User: The target is an SRPBCC domain-containing protein from an unclassified Synechococcus.

Target sequence: MTISLQHSINVNASPATVYQALTNLDQIARWHCGQVNGEVAIGQTLTLESDEGPTFTWTTRELIPSSKIVQQCTQGPGSSTGKALTFQLRESGQHTSIELSHDGWDPADPHLPRCNTHWGHVLHRLKAYVDQ

Starting nanobody, numbered sequentially along the chain: QVKLEESGGGLVQAGGSLRLSCAASGRTSSINAVGWFRQTPGKERELVAAIVFSINLTHYADSVKGRFTISRDNAKSTVYLQMNSLKPEDTAVYYCAAREKGSKEDYWGPGTQVTVSS

The two are predicted to dock like this:
């Protein structure tokens, strides 16, 4: 039994603006709390170090400009490796709907509640950045 | 031990509805998730819907989103699958599975046949 964590947030920016905030390294570095290294491109890795948390390495698997980013964790703590992270961007009136899916979870994993909260926090940081 | 029993399967016309029940007995207090799977001949079991109790999360396969609803009656130790707008492609044996907190193994029910005629 494998499930997905799913989150949604509306932001006051175009899908193109949100896509750049998620894929441009200089922009990621402005809203991520920690060190950012690497690149967001198919087959390339992005390493995100948190100021007071674990380090994750994401390998980009799919990019559809202004629409979709798919990344797979290739290095991280606990059971993180192998889980896929998808951002789906959809225009909704004057806003963009950002739908996040974090796939590959065992529902018995004790970290599930904490990670569920984490993605909510991440989306709110992204919103604060792109809404300015 | 946990024992599961499905009910509510049967024959229904396309566009119709069925409600499956998964009744749990035994040591049910440790169950943290229940999933509905389906299997057609020659294919692997496919997760259709799941409910995770600790965070009140529901999960659906793309093929059933908007048509199927998973729900829980904690007082009866029962999980339901409401299946609406049924299609012939939904024809399968439906199994419920339960996952205990901290476990890597599922408990399985014996399955119930759902047949959707065109």
């Amino acid at each position: 039994m494998t499930i997905s964590l799913q989150h949604s947030i509306n932001v006051n920016a175009s899908p193109a603006t949100v896509y750049q905030a998620l894929t441009n390294l200089d922009q990621i570095a402005r809203w991520h709390c920690g060190q950012v290294n690497g690149e967001v491109a198919i087959g390339q890795t992005l390493t995100l170090e948190s100021d007071e948390g674990p380090t994750f390495t994401w390998t980009t698997r799919e990019l559809i400009p202004s629409s979709k980013i798919v990344q797979q964790c290739t290095q991280g703590p606990g059971s993180s490796t192998g889980k896929a992270l998808t951002f789906q961007l959809r225009e909704s009136g004057q806003h963009t709907s950002i739908e996040l899916s974090h796939d590959g979870w065992d529902p018995a994993d004790p970290h599930l509640p904490r990670c569920n909260t984490h993605w909510g926090h991440v989306l709110h940081r992204l919103k604060a950045y792109v809404d300015q | 031990q946990v024992k599961l029993e499905e009910s509510g399967g049967g024959l229904v016309q396309a566009g119709g509805s069925l409600r499956l029940s998964c009744a749990a007995s035994g040591r049910t207090s440790s169950i943290n998730a229940v999933g509905w799977f389906r299997q057609t001949p020659g294919k692997e079991r496919e997760l259709v819907a799941a409910i995770v109790f600790s965070i009140n999360l529901t999960h659906y396969a793309d093929s059933v989103k908007g048509r199927f609803t998973i729900s829980r009656d904690n007082a009866k130790s029962t999980v339901y699958l409401q299946m609406n707008s049924l299609k012939p492609e939904d024809t399968a044996v439906y199994y419920c599975a339960a996952r205990e907190k901290g476990s890597k193994e599922d408990y399985w029910g014996p399955g119930t046949q759902v047949t959707v005629s065109s």

Reply: Every structure and every shift in binding described here is a prediction rather than a measurement.

User: What happens with H59N in the binder's CDR2 together with G102D in CDR3?

Reply: His59 and Gly102 have no contacts to assign, because the starting nanobody is not reliably placed on the target. The modelled interface improves greatly, and this mutant becomes the template for further changes. Asn59 rests against target Ile3 and Ser4 and hydrogen-bonds to the Ser4 backbone, while Asp102 only grazes target Ala108. Anchoring to that strand may explain the gain, but this mutant cannot separate the two changes.

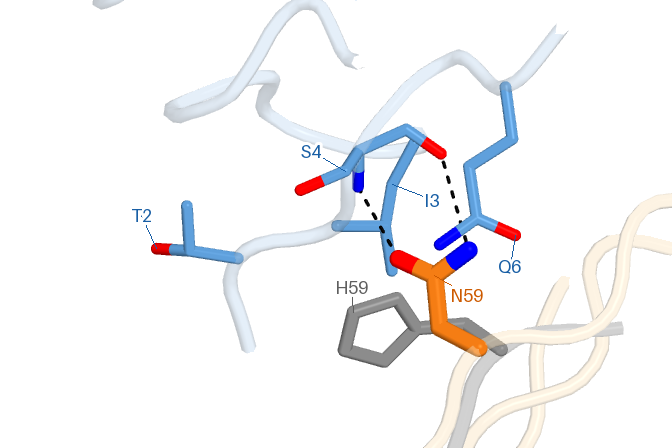
H59N beside target Thr2, Ile3, Ser4 and Gln6, with the old side chain gray, the new one orange and target residues blue. In every panel, a dashed line is a polar contact in that particular model; only those that persist from model to model count as bonds in the text.

User: What about S54N in CDR2?

Reply: Ser54 makes no consistent contact with the target. With asparagine the modelled interface improves, so the change joins the template. Asn54 just reaches target Pro113, in a helix. Its extra length may suit the edge of the site, though so faint a contact explains little.

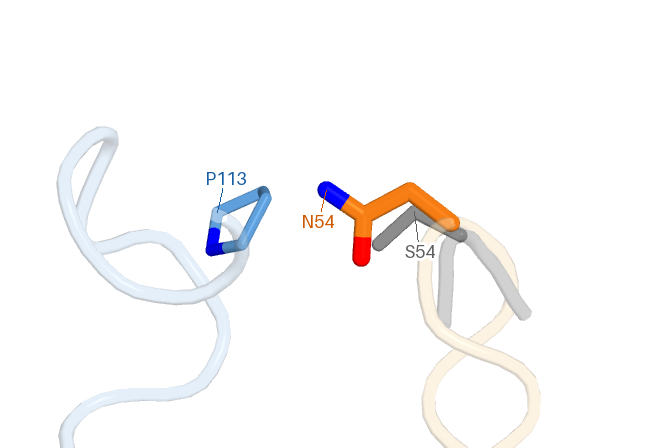
S54N next to target Pro113.

User: And K101T in CDR3?

Reply: Lys101 has no lasting partner on the target. The modelled interface is essentially unchanged, and the template keeps lysine. Thr101 finds no partner either, which probably explains why losing the charge matters so little.

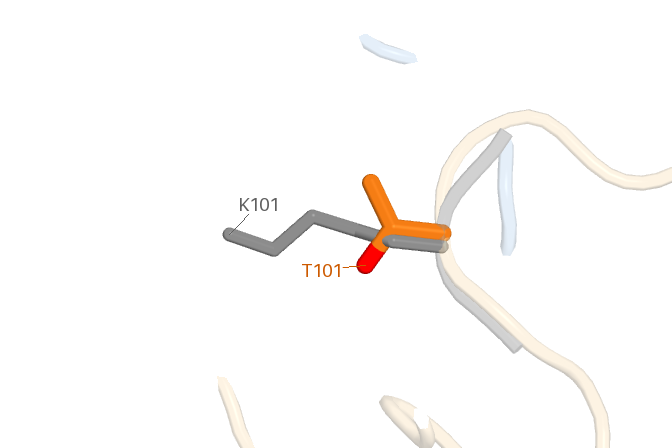
K101T, with no target residue close enough to draw.

User: How does R99Q, also in CDR3, fare?

Reply: Arg99 forms a salt bridge with target Asp106 and lies against target Pro107. The modelled interface deteriorates, so arginine stays. Gln99 hydrogen-bonds to that aspartate and contacts target Ala108, while binder Ala33 and Val52 gain contacts with target Met1 and Pro107, respectively. A neutral hydrogen bond and extra packing apparently cannot replace the charge pair.

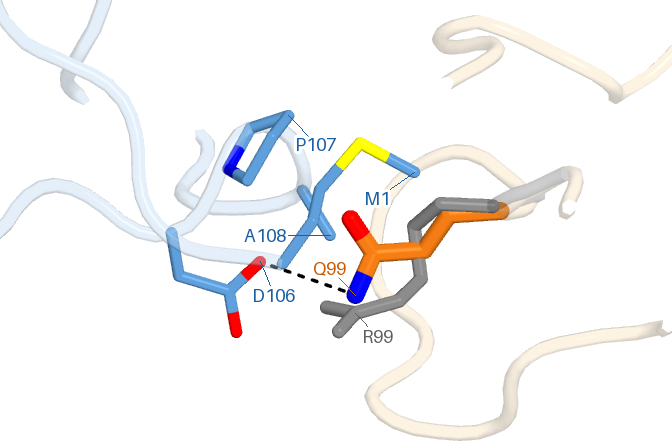
R99Q among target Met1, Asp106, Pro107 and Ala108.

User: What does G35V do in CDR1?

Reply: Gly35 lightly brushes target Met1. Here the modelled interface deteriorates sharply, and the change is dropped. The mutant has no dependable docking position, so its contacts cannot be read. A branched side chain may take up room that glycine leaves for Met1, or disturb the nanobody's own packing.

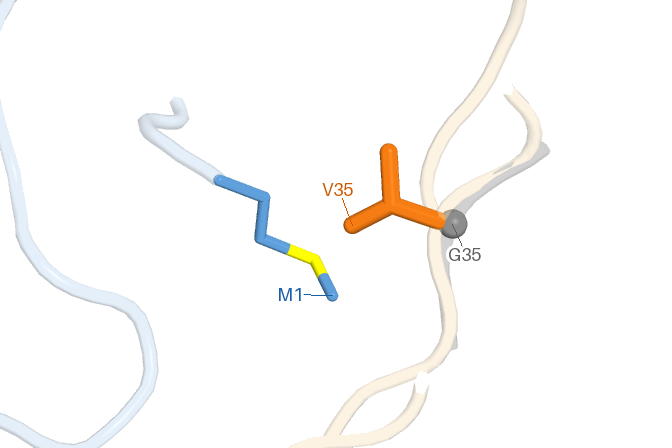
G35V laid onto the template's pose, near target Met1.

User: What if Asp102 changes, with D102M?

Reply: Binder Asp102 only skims target Ala108. The modelled interface holds about level, and aspartate remains. Met102 makes the same marginal contact. Since acidic and hydrophobic side chains fare alike, this position probably contributes little direct contact.

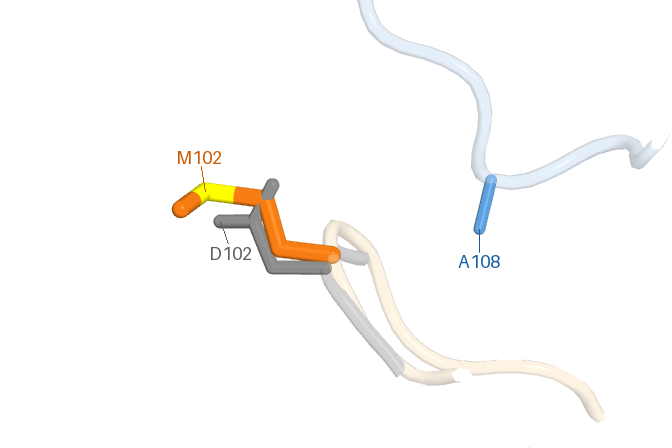
D102M beside target Ala108.

User: How about an aromatic ring in CDR2, with N54F?

Reply: Asn54 sits at the fringe of target Pro113. With phenylalanine the modelled interface deteriorates, and the template keeps Asn54. Phe54 actually packs more fully against the proline, so the contacts do not explain the loss. A small polar group may simply be easier to accommodate here than a bulky ring.

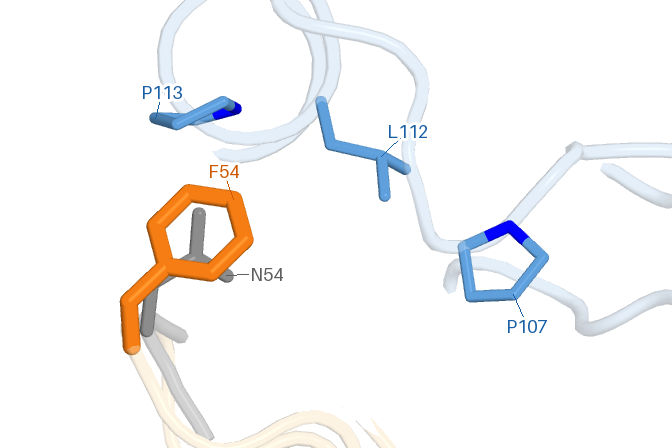
N54F near target Pro107, Leu112 and Pro113.

User: What follows from A97P, at the base of CDR3?

Reply: Ala97 is in faint contact with target Met1. The modelled interface deteriorates, leaving the template as it is. Pro97 keeps that contact, but the binder's own Asp106 loses its hydrogen bond to the Met1 backbone. Proline restricts the backbone and lacks an amide hydrogen, so it may shift the far end of the loop.

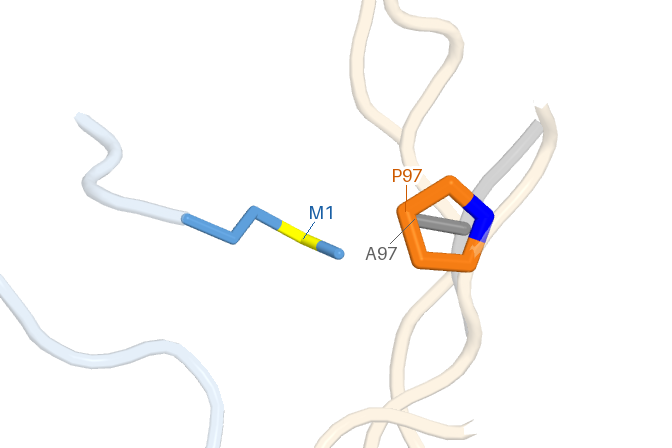
A97P beside target Met1.

User: And S103G, further along CDR3?

Reply: Ser103 grazes target Asp106 and Ala108. The modelled interface improves, and this mutant becomes the template. Gly103 retains only a light touch on Ala108, so no new contact accounts for the gain. Glycine perhaps lets the loop turn more comfortably.

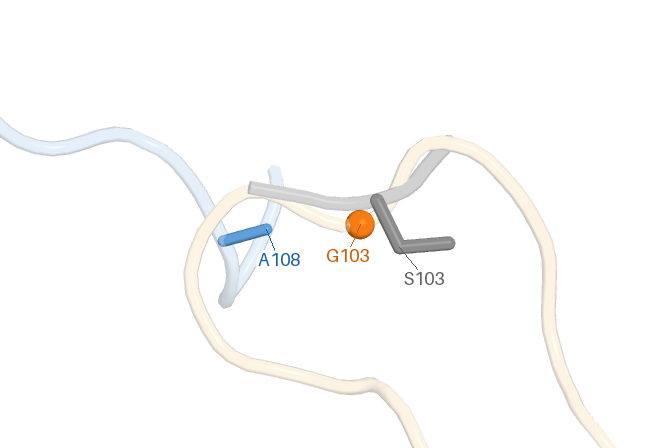
S103G next to target Ala108.

User: What is the effect of G35M?

Reply: Binder Gly35 lies just within reach of target Met1. The modelled interface deteriorates severely, so glycine stays. Met35 packs against Met1, and binder Asp102 gains a backbone-to-backbone hydrogen bond with target Ala108. However, binder Asn32 loses its hydrogen bond to the target Pro107 backbone, and binder Val52 and Arg99 come away from target Ile3 and Pro107, respectively. As with valine, bulk here seems to keep the nanobody from seating properly.

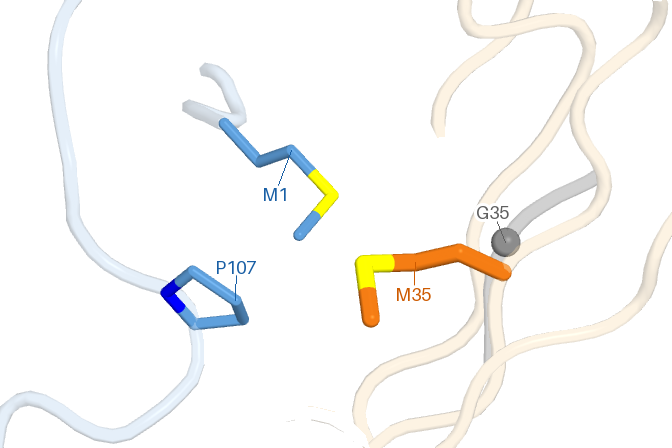
G35M with target Met1 and Pro107.

User: What about A50D and N54Y together in CDR2?

Reply: Ala50 brushes target Met1 and Ile3, and Asn54 brushes target Pro113. The modelled interface deteriorates greatly, and neither change is kept. No trustworthy arrangement of the complex emerges. A charge beside two hydrophobic residues could be costly, as could the ring at position 54, but their effects cannot be separated here.

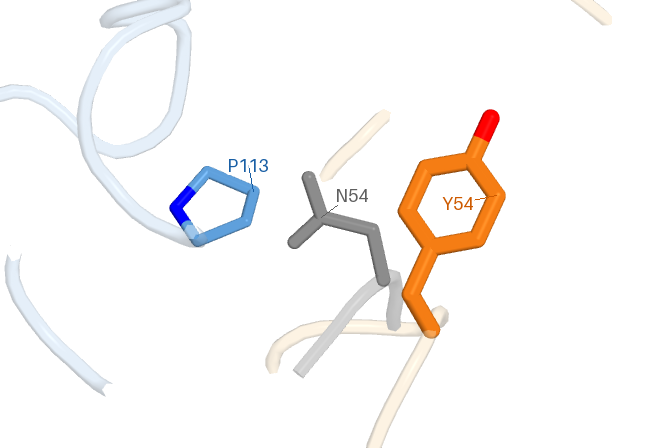
N54Y laid onto the template's pose, near target Pro113.

User: And N54Y paired with A98V in CDR3?

Reply: Asn54 has its slight contact with target Pro113, and Ala98 a similar one with target Met1. For this pair the modelled interface deteriorates, and the template stands. Tyr54 hydrogen-bonds to the target Asp109 backbone and lies against target Leu112 and Pro113. Val98 still hardly meets Met1, while binder Arg99 loses its packing on target Ala108. Either change could be responsible, although the result echoes N54F, where more contact also brings no benefit.

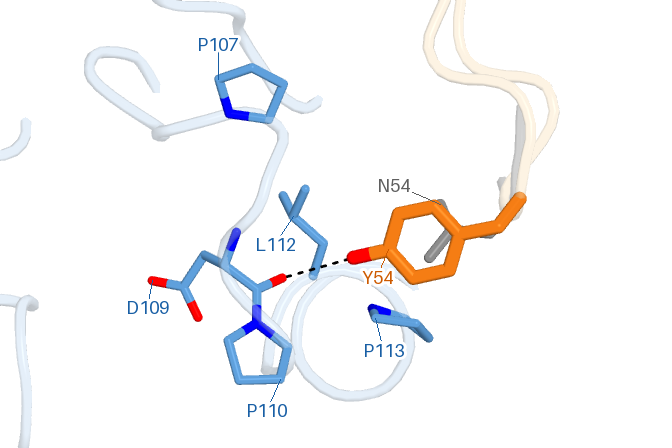
N54Y among target Pro107, Asp109, Pro110, Leu112 and Pro113.

User: What happens if N59H restores the starting histidine?

Reply: Binder Asn59 contacts target Ile3 and Ser4 and hydrogen-bonds to the Ser4 backbone. The modelled interface deteriorates steeply, so asparagine is retained. His59 keeps the hydrogen bond and the Ile3 contact but no longer packs against Ser4, and binder Asn32 loses its bond to the target Pro107 backbone. This isolates position 59 as important in the present template. The compact amide probably fits the strand in a way the larger ring cannot.

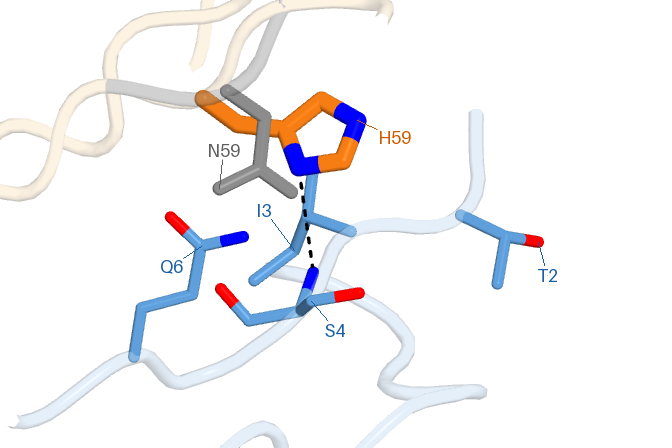
N59H beside target Thr2, Ile3, Ser4 and Gln6.

User: How does R99L turn out?

Reply: In this template, binder Arg99 makes its salt bridge with target Asp106 and rests on target Pro107 and Ala108. With leucine the modelled interface deteriorates drastically, and the change is discarded. The nanobody can no longer be placed with confidence. Leucine offers neither arginine's charge nor glutamine's hydrogen bond, which suggests that the aspartate needs a polar, preferably positive, partner.

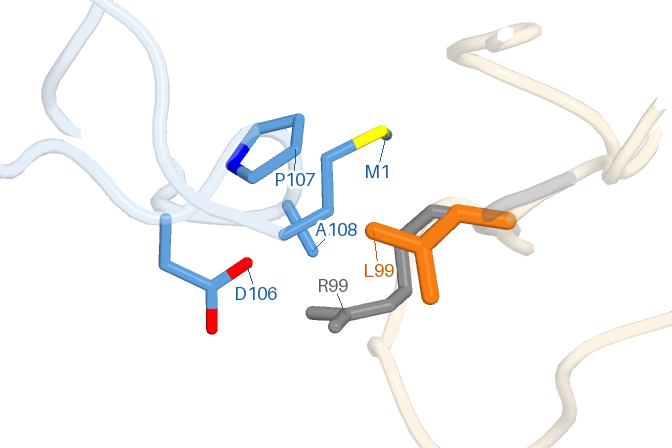
R99L with target Met1, Asp106, Pro107 and Ala108.

User: And A50K combined with G103S?

Reply: Binder Ala50 lightly meets target Met1 and Ile3, and binder Gly103 skims target Ala108. The modelled interface deteriorates heavily, so both changes are left out. The binding geometry is too uncertain to give contacts. Restoring serine undoes an earlier gain, and a long, charged lysine may fit poorly in a hydrophobic spot, but the share of each is unknown.

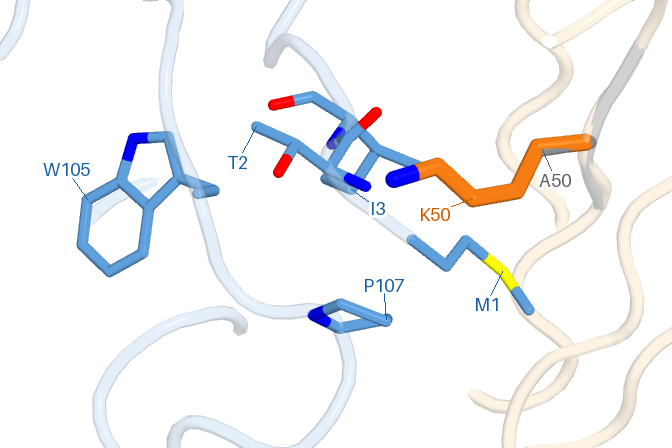
A50K laid onto the template's pose, near target Met1, Thr2, Ile3, Trp105 and Pro107.

User: Which design comes out best overall?

Reply: It is the template carrying S54N, H59N, G102D and S103G. Its modelled interface is confidently predicted and greatly improved over the start.

Final sequence: QVKLEESGGGLVQAGGSLRLSCAASGRTSSINAVGWFRQTPGKERELVAAIVFNINLTNYADSVKGRFTISRDNAKSTVYLQMNSLKPEDTAVYYCAAREKDGKEDYWGPGTQVTVSS

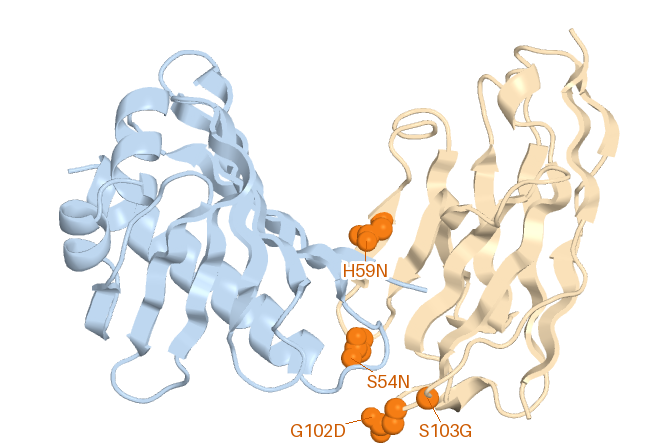
The whole final complex, with the target pale blue, the binder pale orange and side chains that differ from the start as orange spheres.

User: What does this target want from a binder?

Reply: The predictions favor a binder that holds two regions at once. At the target's N-terminus, binder Phe37 and Asp106 pack against Met1, with that aspartate also hydrogen-bonding to its backbone. Along the adjoining strand, hydrophobic binder Val52 and Leu57 cover target Ile3 and Leu5, and the small amide of binder Asn59 bonds to the target Ser4 backbone.

In the second region, a loop and helix, the positive charge of binder Arg99 pairs with target Asp106. Binder Asn32 and Ala33 meet target Pro107 through a hydrogen bond and packing, and binder Ile55 offers a hydrophobic surface to target Leu112 and Pro113.

Elsewhere on the binder, the predictions prefer glycine at 35 and 103 and asparagine at 54, while 101 and 102 tolerate threonine and methionine, respectively. They disfavor bulk at 35, aromatic rings at 54, histidine at 59, proline at 97 and neutral replacements for Arg99. Charge at 50 also looks unfavorable, though it appears only in paired changes. Above all, they favor preserving the existing polar contacts and close fit over adding contact with larger side chains.